The binder covered a surface of ribulose-phosphate 3-epimerase from Pseudomonadota where a partly hydrophobic helix lay beside a strand, with further strands and loops beyond.

Target sequence: MVKPVDRIVPDFAAAGASIITFHPEASEHVDRTLQLIKENGCKAGLVFNPATPLSYLDYVMDKLDVILLMSVNPGFGGQSFIPQTLDKLREVRRRIDESGFDIRLEVDGA

Starting minibinder, 86 residues: RRLLRRRTDIPGHVTLGEQLEMFFRLYAEVYRRDGRLTDADRRAVAREVERRFRAAGLPYLRTSDDESRIYQALFERLARRDGYPR

Computed backbone of the complex, before any changes:
Amino acid sequence: MVKPVDRIVPDFAAAGASIITFHPEASEHVDRTLQLIKENGCKAGLVFNPATPLSYLDYVMDKLDVILLMSVNPGFGGQSFIPQTLDKLREVRRRIDESGFDIRLEVDGA
Amino acid sequence: RRLLRRRTDIPGHVTLGEQLEMFFRLYAEVYRRDGRLTDADRRAVAREVERRFRAAGLPYLRTSDDESRIYQALFERLARRDGYPR
């Protein structure tokens, strides 16, 4: 089944998006979704909820412009790091550094 | 923290997810009621999506004014092609 995220990418680019991020759980083929975004002239990235496994980064680092980590449970007003977020942040930074690719690391919800 | 950026400070950044579907449902309600979406409507929808997601404990990424303009443009494009979402 084709996920809605792939179908809507060209329309988002036409509507004025320049950076498109998505949750890897929403795509059956994360590498193809990333490539589609880039083919439409946008920078591409992945969004990780606190519980989303970092294994989604395996084999796609060469296609990433942005990695976004959510630092708190989504939808709550209070802003504090969940302790596991610091471990995840350190690991993502290590992966970026070792990859040699120019990938922006972002945090939301802090 | 060095190299940490907030998503909402970056123009043209959109995130695909469940909150987009809520934007579209509320846009469709306003359009059915009023026959158009104004800037005030767009901003009110953004506030209401945030309120509903926070009240429900659902994942929510704060939506900038720039992002919501892109969401409205996308809604109008898809509405012309496919009809209004529910």

The binder's strand paired with target I19 and T21, its third helix lay against target I8, D11 and F12, and its loops reached toward target R104, E106 and D108. All structures and binding outcomes here were computed, not measured. Each design was built on the best so far, called the current lead.

## Design 1: positions 20 and 81

Changing L to E at position 20 and R to K at position 81 was predicted to hurt binding severely. Binder L20 had rested on target F12, and binder R81 had formed a salt bridge with target D11. The variant could not be placed reliably. A carboxylate beside an aromatic ring was a plausible cause, although the substitutions were not separated. Both were dropped.

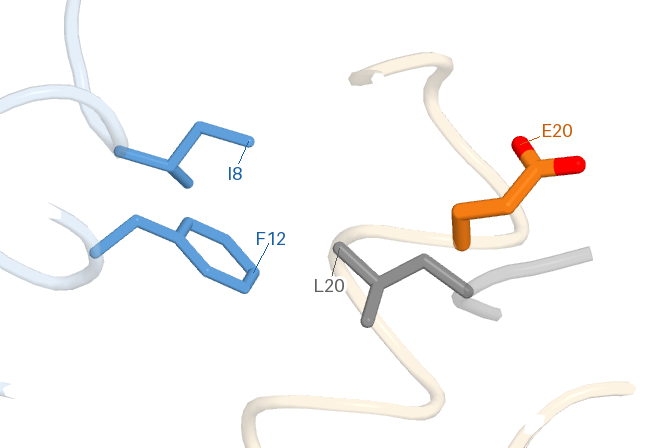
L to E at position 20 near target I8 and F12, with the old side chain gray, the new one orange and target residues blue. Here and below, any dashes link polar atoms that lie close in one sampled model; some don't hold up in repeat predictions, and the text doesn't count them.

## Design 2: position 13

Summary for H to Y at position 13: a predicted improvement. Histidine had touched target I19 and T21, hydrogen-bonding to the latter. Tyrosine still packed against both, reached target V66 and E106, and hydrogen-bonded to E106 instead. Its greater reach probably helped, even as binder L4 lost its packing. This became the current lead.

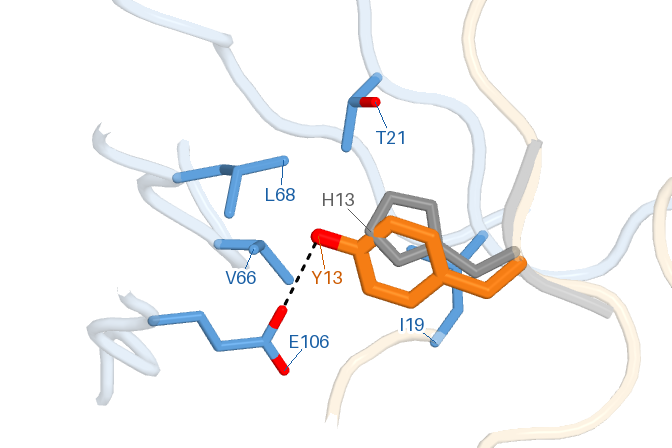
H to Y at position 13, with target I19, T21, V66 and E106.

## Design 3: position 7

In terms of predicted binding, R to Y at position 7 was a step backward. Arginine had lain against target L68 and paired with target D108, whereas tyrosine found no lasting partner. Losing the salt bridge was the likely cost, and arginine stayed.

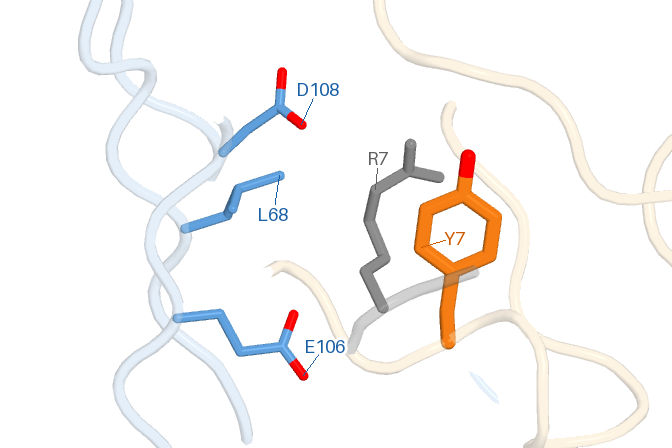
R to Y at position 7, with target L68, E106 and D108.

## Design 4: position 78

Changing L to M at position 78 was neutral for modelled binding. Leucine had touched target I8 and D11, while methionine kept only I8. Either hydrophobic side chain apparently served, and the current lead stood.

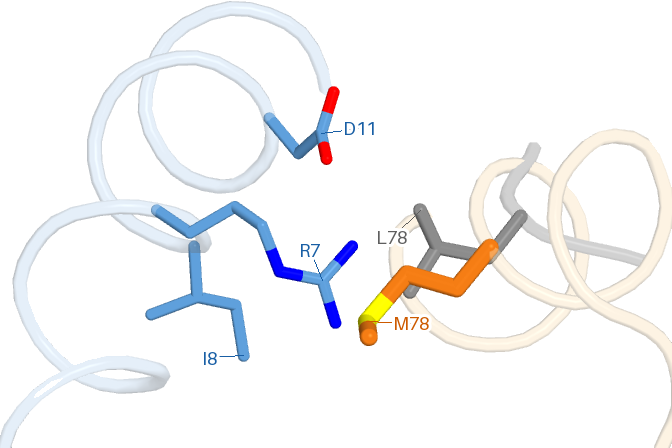
L to M at position 78, with target R7, I8 and D11.

## Design 5: positions 58 and 62

Together, L to R at position 58 and R to Q at position 62 brought a predicted improvement. Position 58 gave up a marginal contact with target P74, and position 62 gained one with target D108. Binder L16 also came against target F22. These small shifts did not clearly explain the gain. Both substitutions were carried forward.

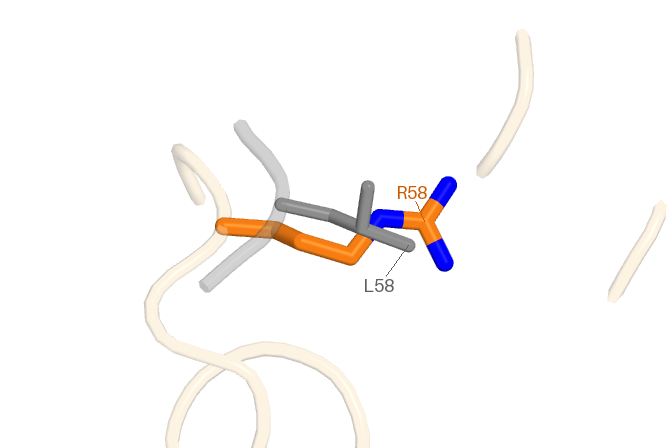
L to R at position 58, with no target residue near enough to show.

## Design 6: position 21

For predicted binding, E to Q at position 21 was neither a gain nor a loss. Glutamate had made no persistent contact, and glutamine merely brushed target M1, suggesting that the charge mattered little. The substitution was not kept.

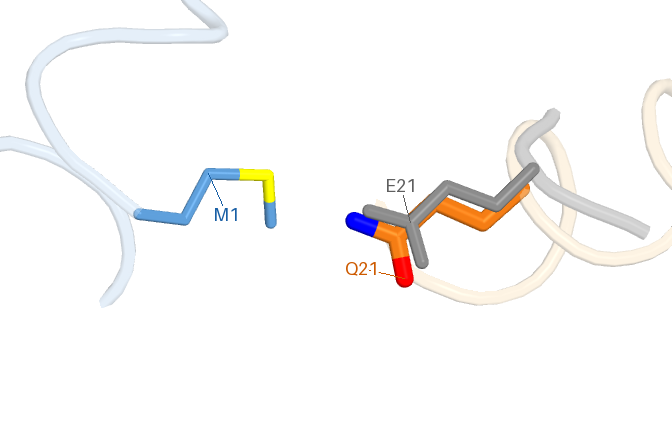
E to Q at position 21, with target M1.

## Design 7: positions 71 and 78

Changing Y to W at position 71 and L to T at position 78 hurt computed binding. Either ring at position 71 sat against target F12, but threonine lost leucine's contact with target I8 and only grazed D11. The smaller, more polar residue may have covered the helix poorly, though tryptophan could have contributed. Neither was retained.

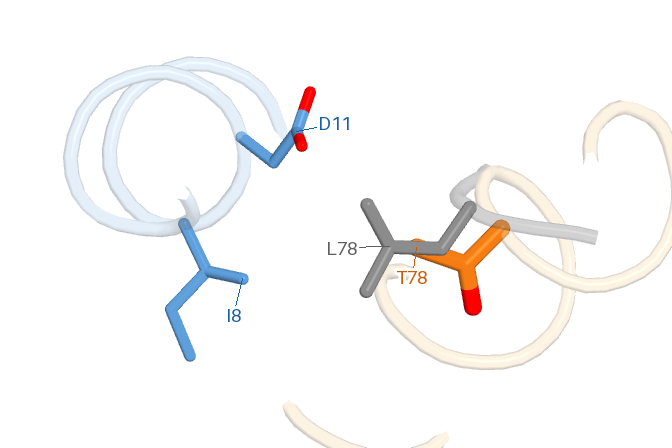
L to T at position 78, with target I8 and D11.

## Design 8: positions 61 and 81

Summary for L to H at position 61 with R to H at position 81: a predicted setback. Binder L61 had spanned target L68, M70 and D108, while histidine kept only M70. Position 81 lost its salt bridge to target D11. Either loss could have accounted for the result, and the current lead was unchanged.

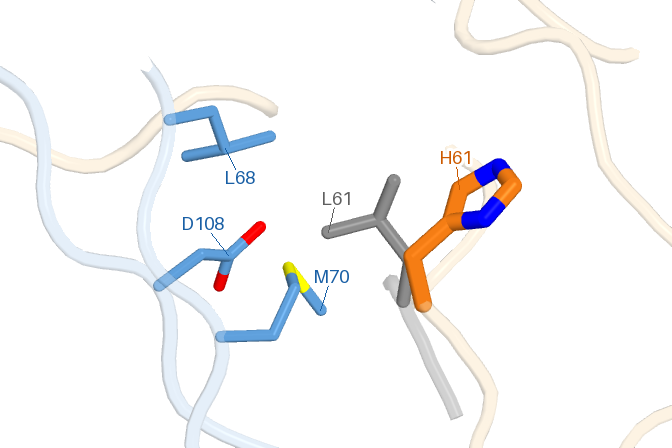
L to H at position 61, with target L68, M70 and D108.

## Design 9: position 54

In terms of modelled binding, R to W at position 54 was a long step backward. Arginine had only skimmed target A110, and the variant had no dependable bound arrangement. So faint a contact did not explain the drop. Arginine remained.

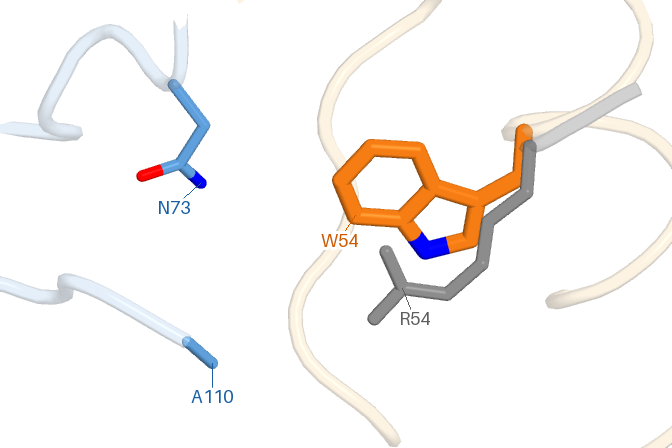
R to W at position 54, overlaid on the earlier pose, with target N73 and A110.

## Design 10: position 10

Changing I to W at position 10 sharply weakened predicted binding. Isoleucine had lightly touched target I19, R104 and E106. Tryptophan packed more fully against I19 and R104, but binder R7 lost its salt bridge to target D108. The bulky ring may have displaced the loop, and it was discarded.

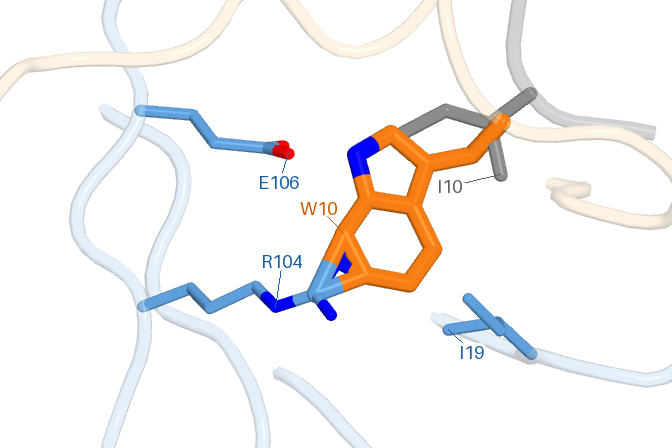
I to W at position 10, with target I19, R104 and E106.

## Design 11: position 11

The prediction for P to N at position 11 was a major setback. Proline's backbone had hydrogen-bonded to target S18, and with asparagine no convincing complex emerged. Proline's rigidity may have shaped the loop leading into the binder's strand. It stayed in place.

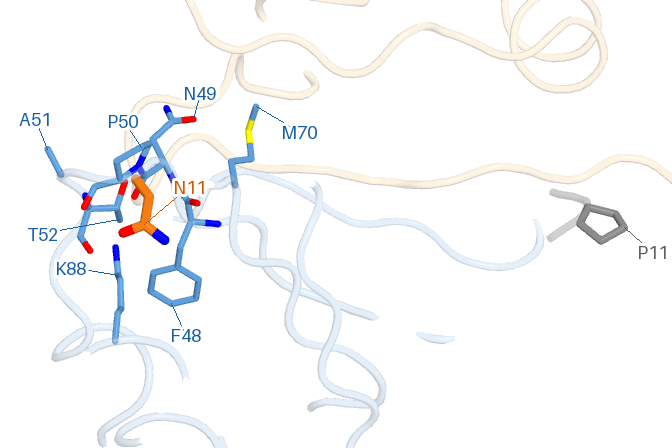
P to N at position 11, overlaid on the earlier pose, with target residues including F48, N49, P50 and M70.

## Design 12: position 21

In computed binding, E to Y at position 21 neither gained nor lost ground. Where glutamate had lacked a stable partner, tyrosine just reached target P4 and I8. As with glutamine, the position seemed peripheral, and glutamate was kept.

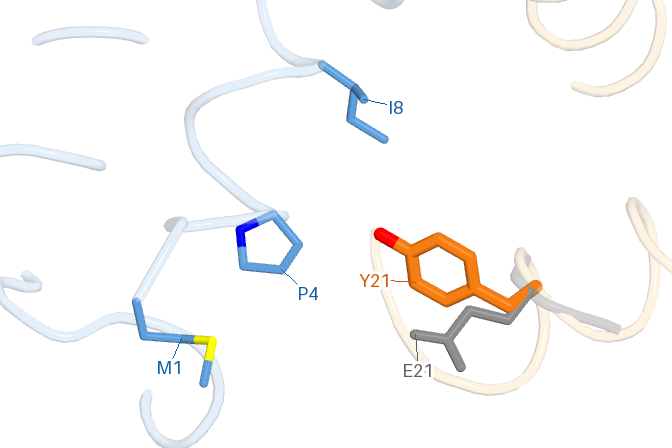
E to Y at position 21, with target M1, P4 and I8.

## Design 13: position 74

Changing L to V at position 74 helped predicted binding. Both residues packed against target D11 and F12, while binder R7 and L16 lost some packing elsewhere. The smaller side chain may have let the helices fit more comfortably, but the contacts offered no clear explanation. This became the current lead.

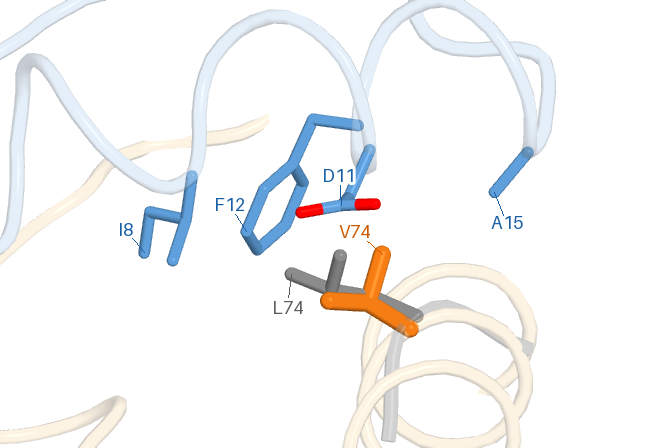
L to V at position 74, with target I8, D11, F12 and A15.

## Design 14: positions 5 and 13

Summary for R to V at position 5 with Y to R at position 13: a neutral prediction. Position 5 lost a backbone hydrogen bond to target R104, and position 13 traded its hydrogen bond with target E106 for a salt bridge. Binder L3 and L4 gained contacts, while binder R7 lost its pairing with target D108. Gains and losses may have cancelled, and neither substitution was adopted.

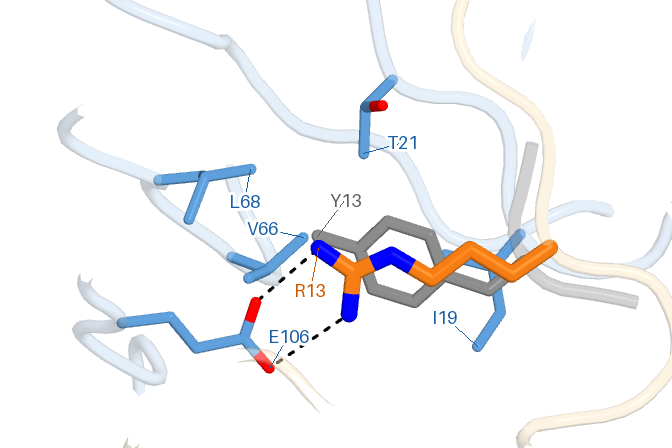
Y to R at position 13, with target I19, T21 and E106.

## Design 15: positions 12 and 74

In terms of predicted binding, G to N at position 12 with V to E at position 74 fell far behind the current lead. Asparagine preserved glycine's backbone bonds to target S18 and I19. Glutamate formed a salt bridge with target R7, but lost valine's contact with F12 and sat near the negatively charged D11, which no longer paired with binder R81. Repulsion was a plausible cause, though asparagine may also have strained the backbone. Both were dropped.

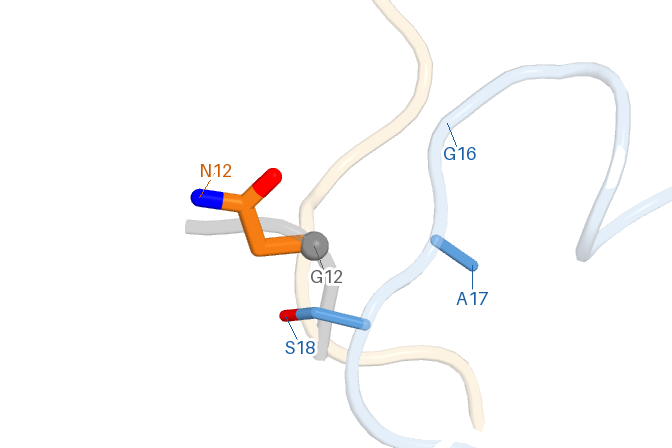
G to N at position 12, with target G16, A17 and S18.

## Design 16: position 2

Changing R to E at position 2 hurt modelled binding. Arginine had held no steady contact, and glutamate scarcely met target L105. Binder R5, however, lost its backbone hydrogen bond to target R104, so the charge reversal may have shifted the loop. Arginine was retained.

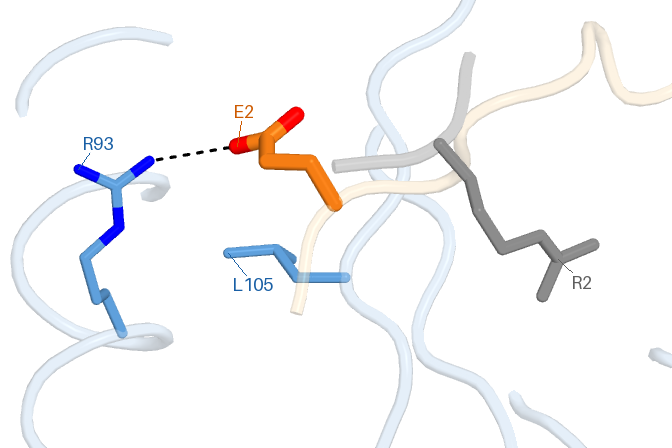
R to E at position 2, the old binder overlaid on the new pose, with target R93 and L105.

## Design 17: position 54

The prediction for R to M at position 54 was a neutral change. Arginine had grazed target P74 and G75, and methionine settled against P74. Given the tryptophan result, the site seemed to tolerate flexible chains better than a bulky ring. The current lead stood.

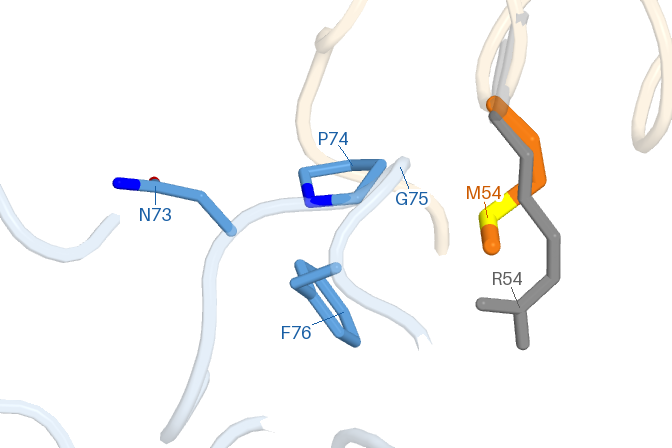
R to M at position 54, with target N73, P74, G75 and F76.

## The resulting binder

Design 13 was the best overall, with predicted binding far better than that of the starting binder. It carried H to Y at position 13, L to R at position 58, R to Q at position 62 and L to V at position 74.

Final sequence: RRLLRRRTDIPGYVTLGEQLEMFFRLYAEVYRRDGRLTDADRRAVAREVERRFRAAGRPYLQTSDDESRIYQAVFERLARRDGYPR

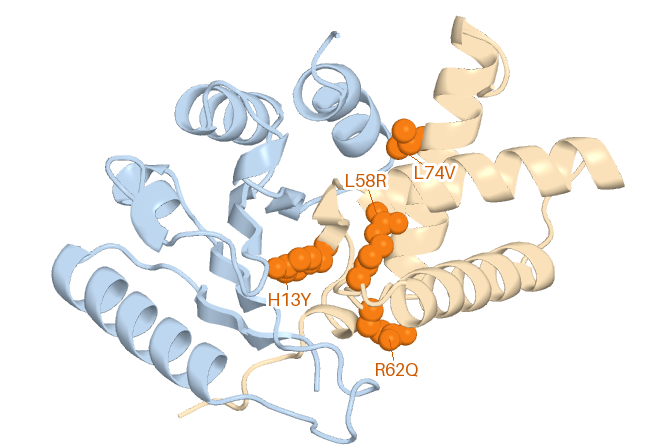
The final complex, with the target pale blue, the binder pale orange and side chains that differ from the start as orange spheres.

The predictions favored a binder whose residues 12 to 16 made backbone bonds along target S18, I19 and T21, preceded by proline at position 11 and with tyrosine at 13 reaching target E106. Binder V14, L16, L20, I70, Y71 and V74 formed a hydrophobic cover around target F12, with valine preferred to leucine at 74. The favored designs also kept leucine at 61 against target L68 and M70, leucine or methionine at 78, and arginines facing the acids: binder R7 for target D108, and binder R77 and R81 for target D11.

The predictions disfavored tryptophan at binder positions 10 and 54, tyrosine at 7, asparagine at 11 and glutamate at 2. Paired substitutions also argued, less certainly, against placing acidic side chains near target D11 and F12.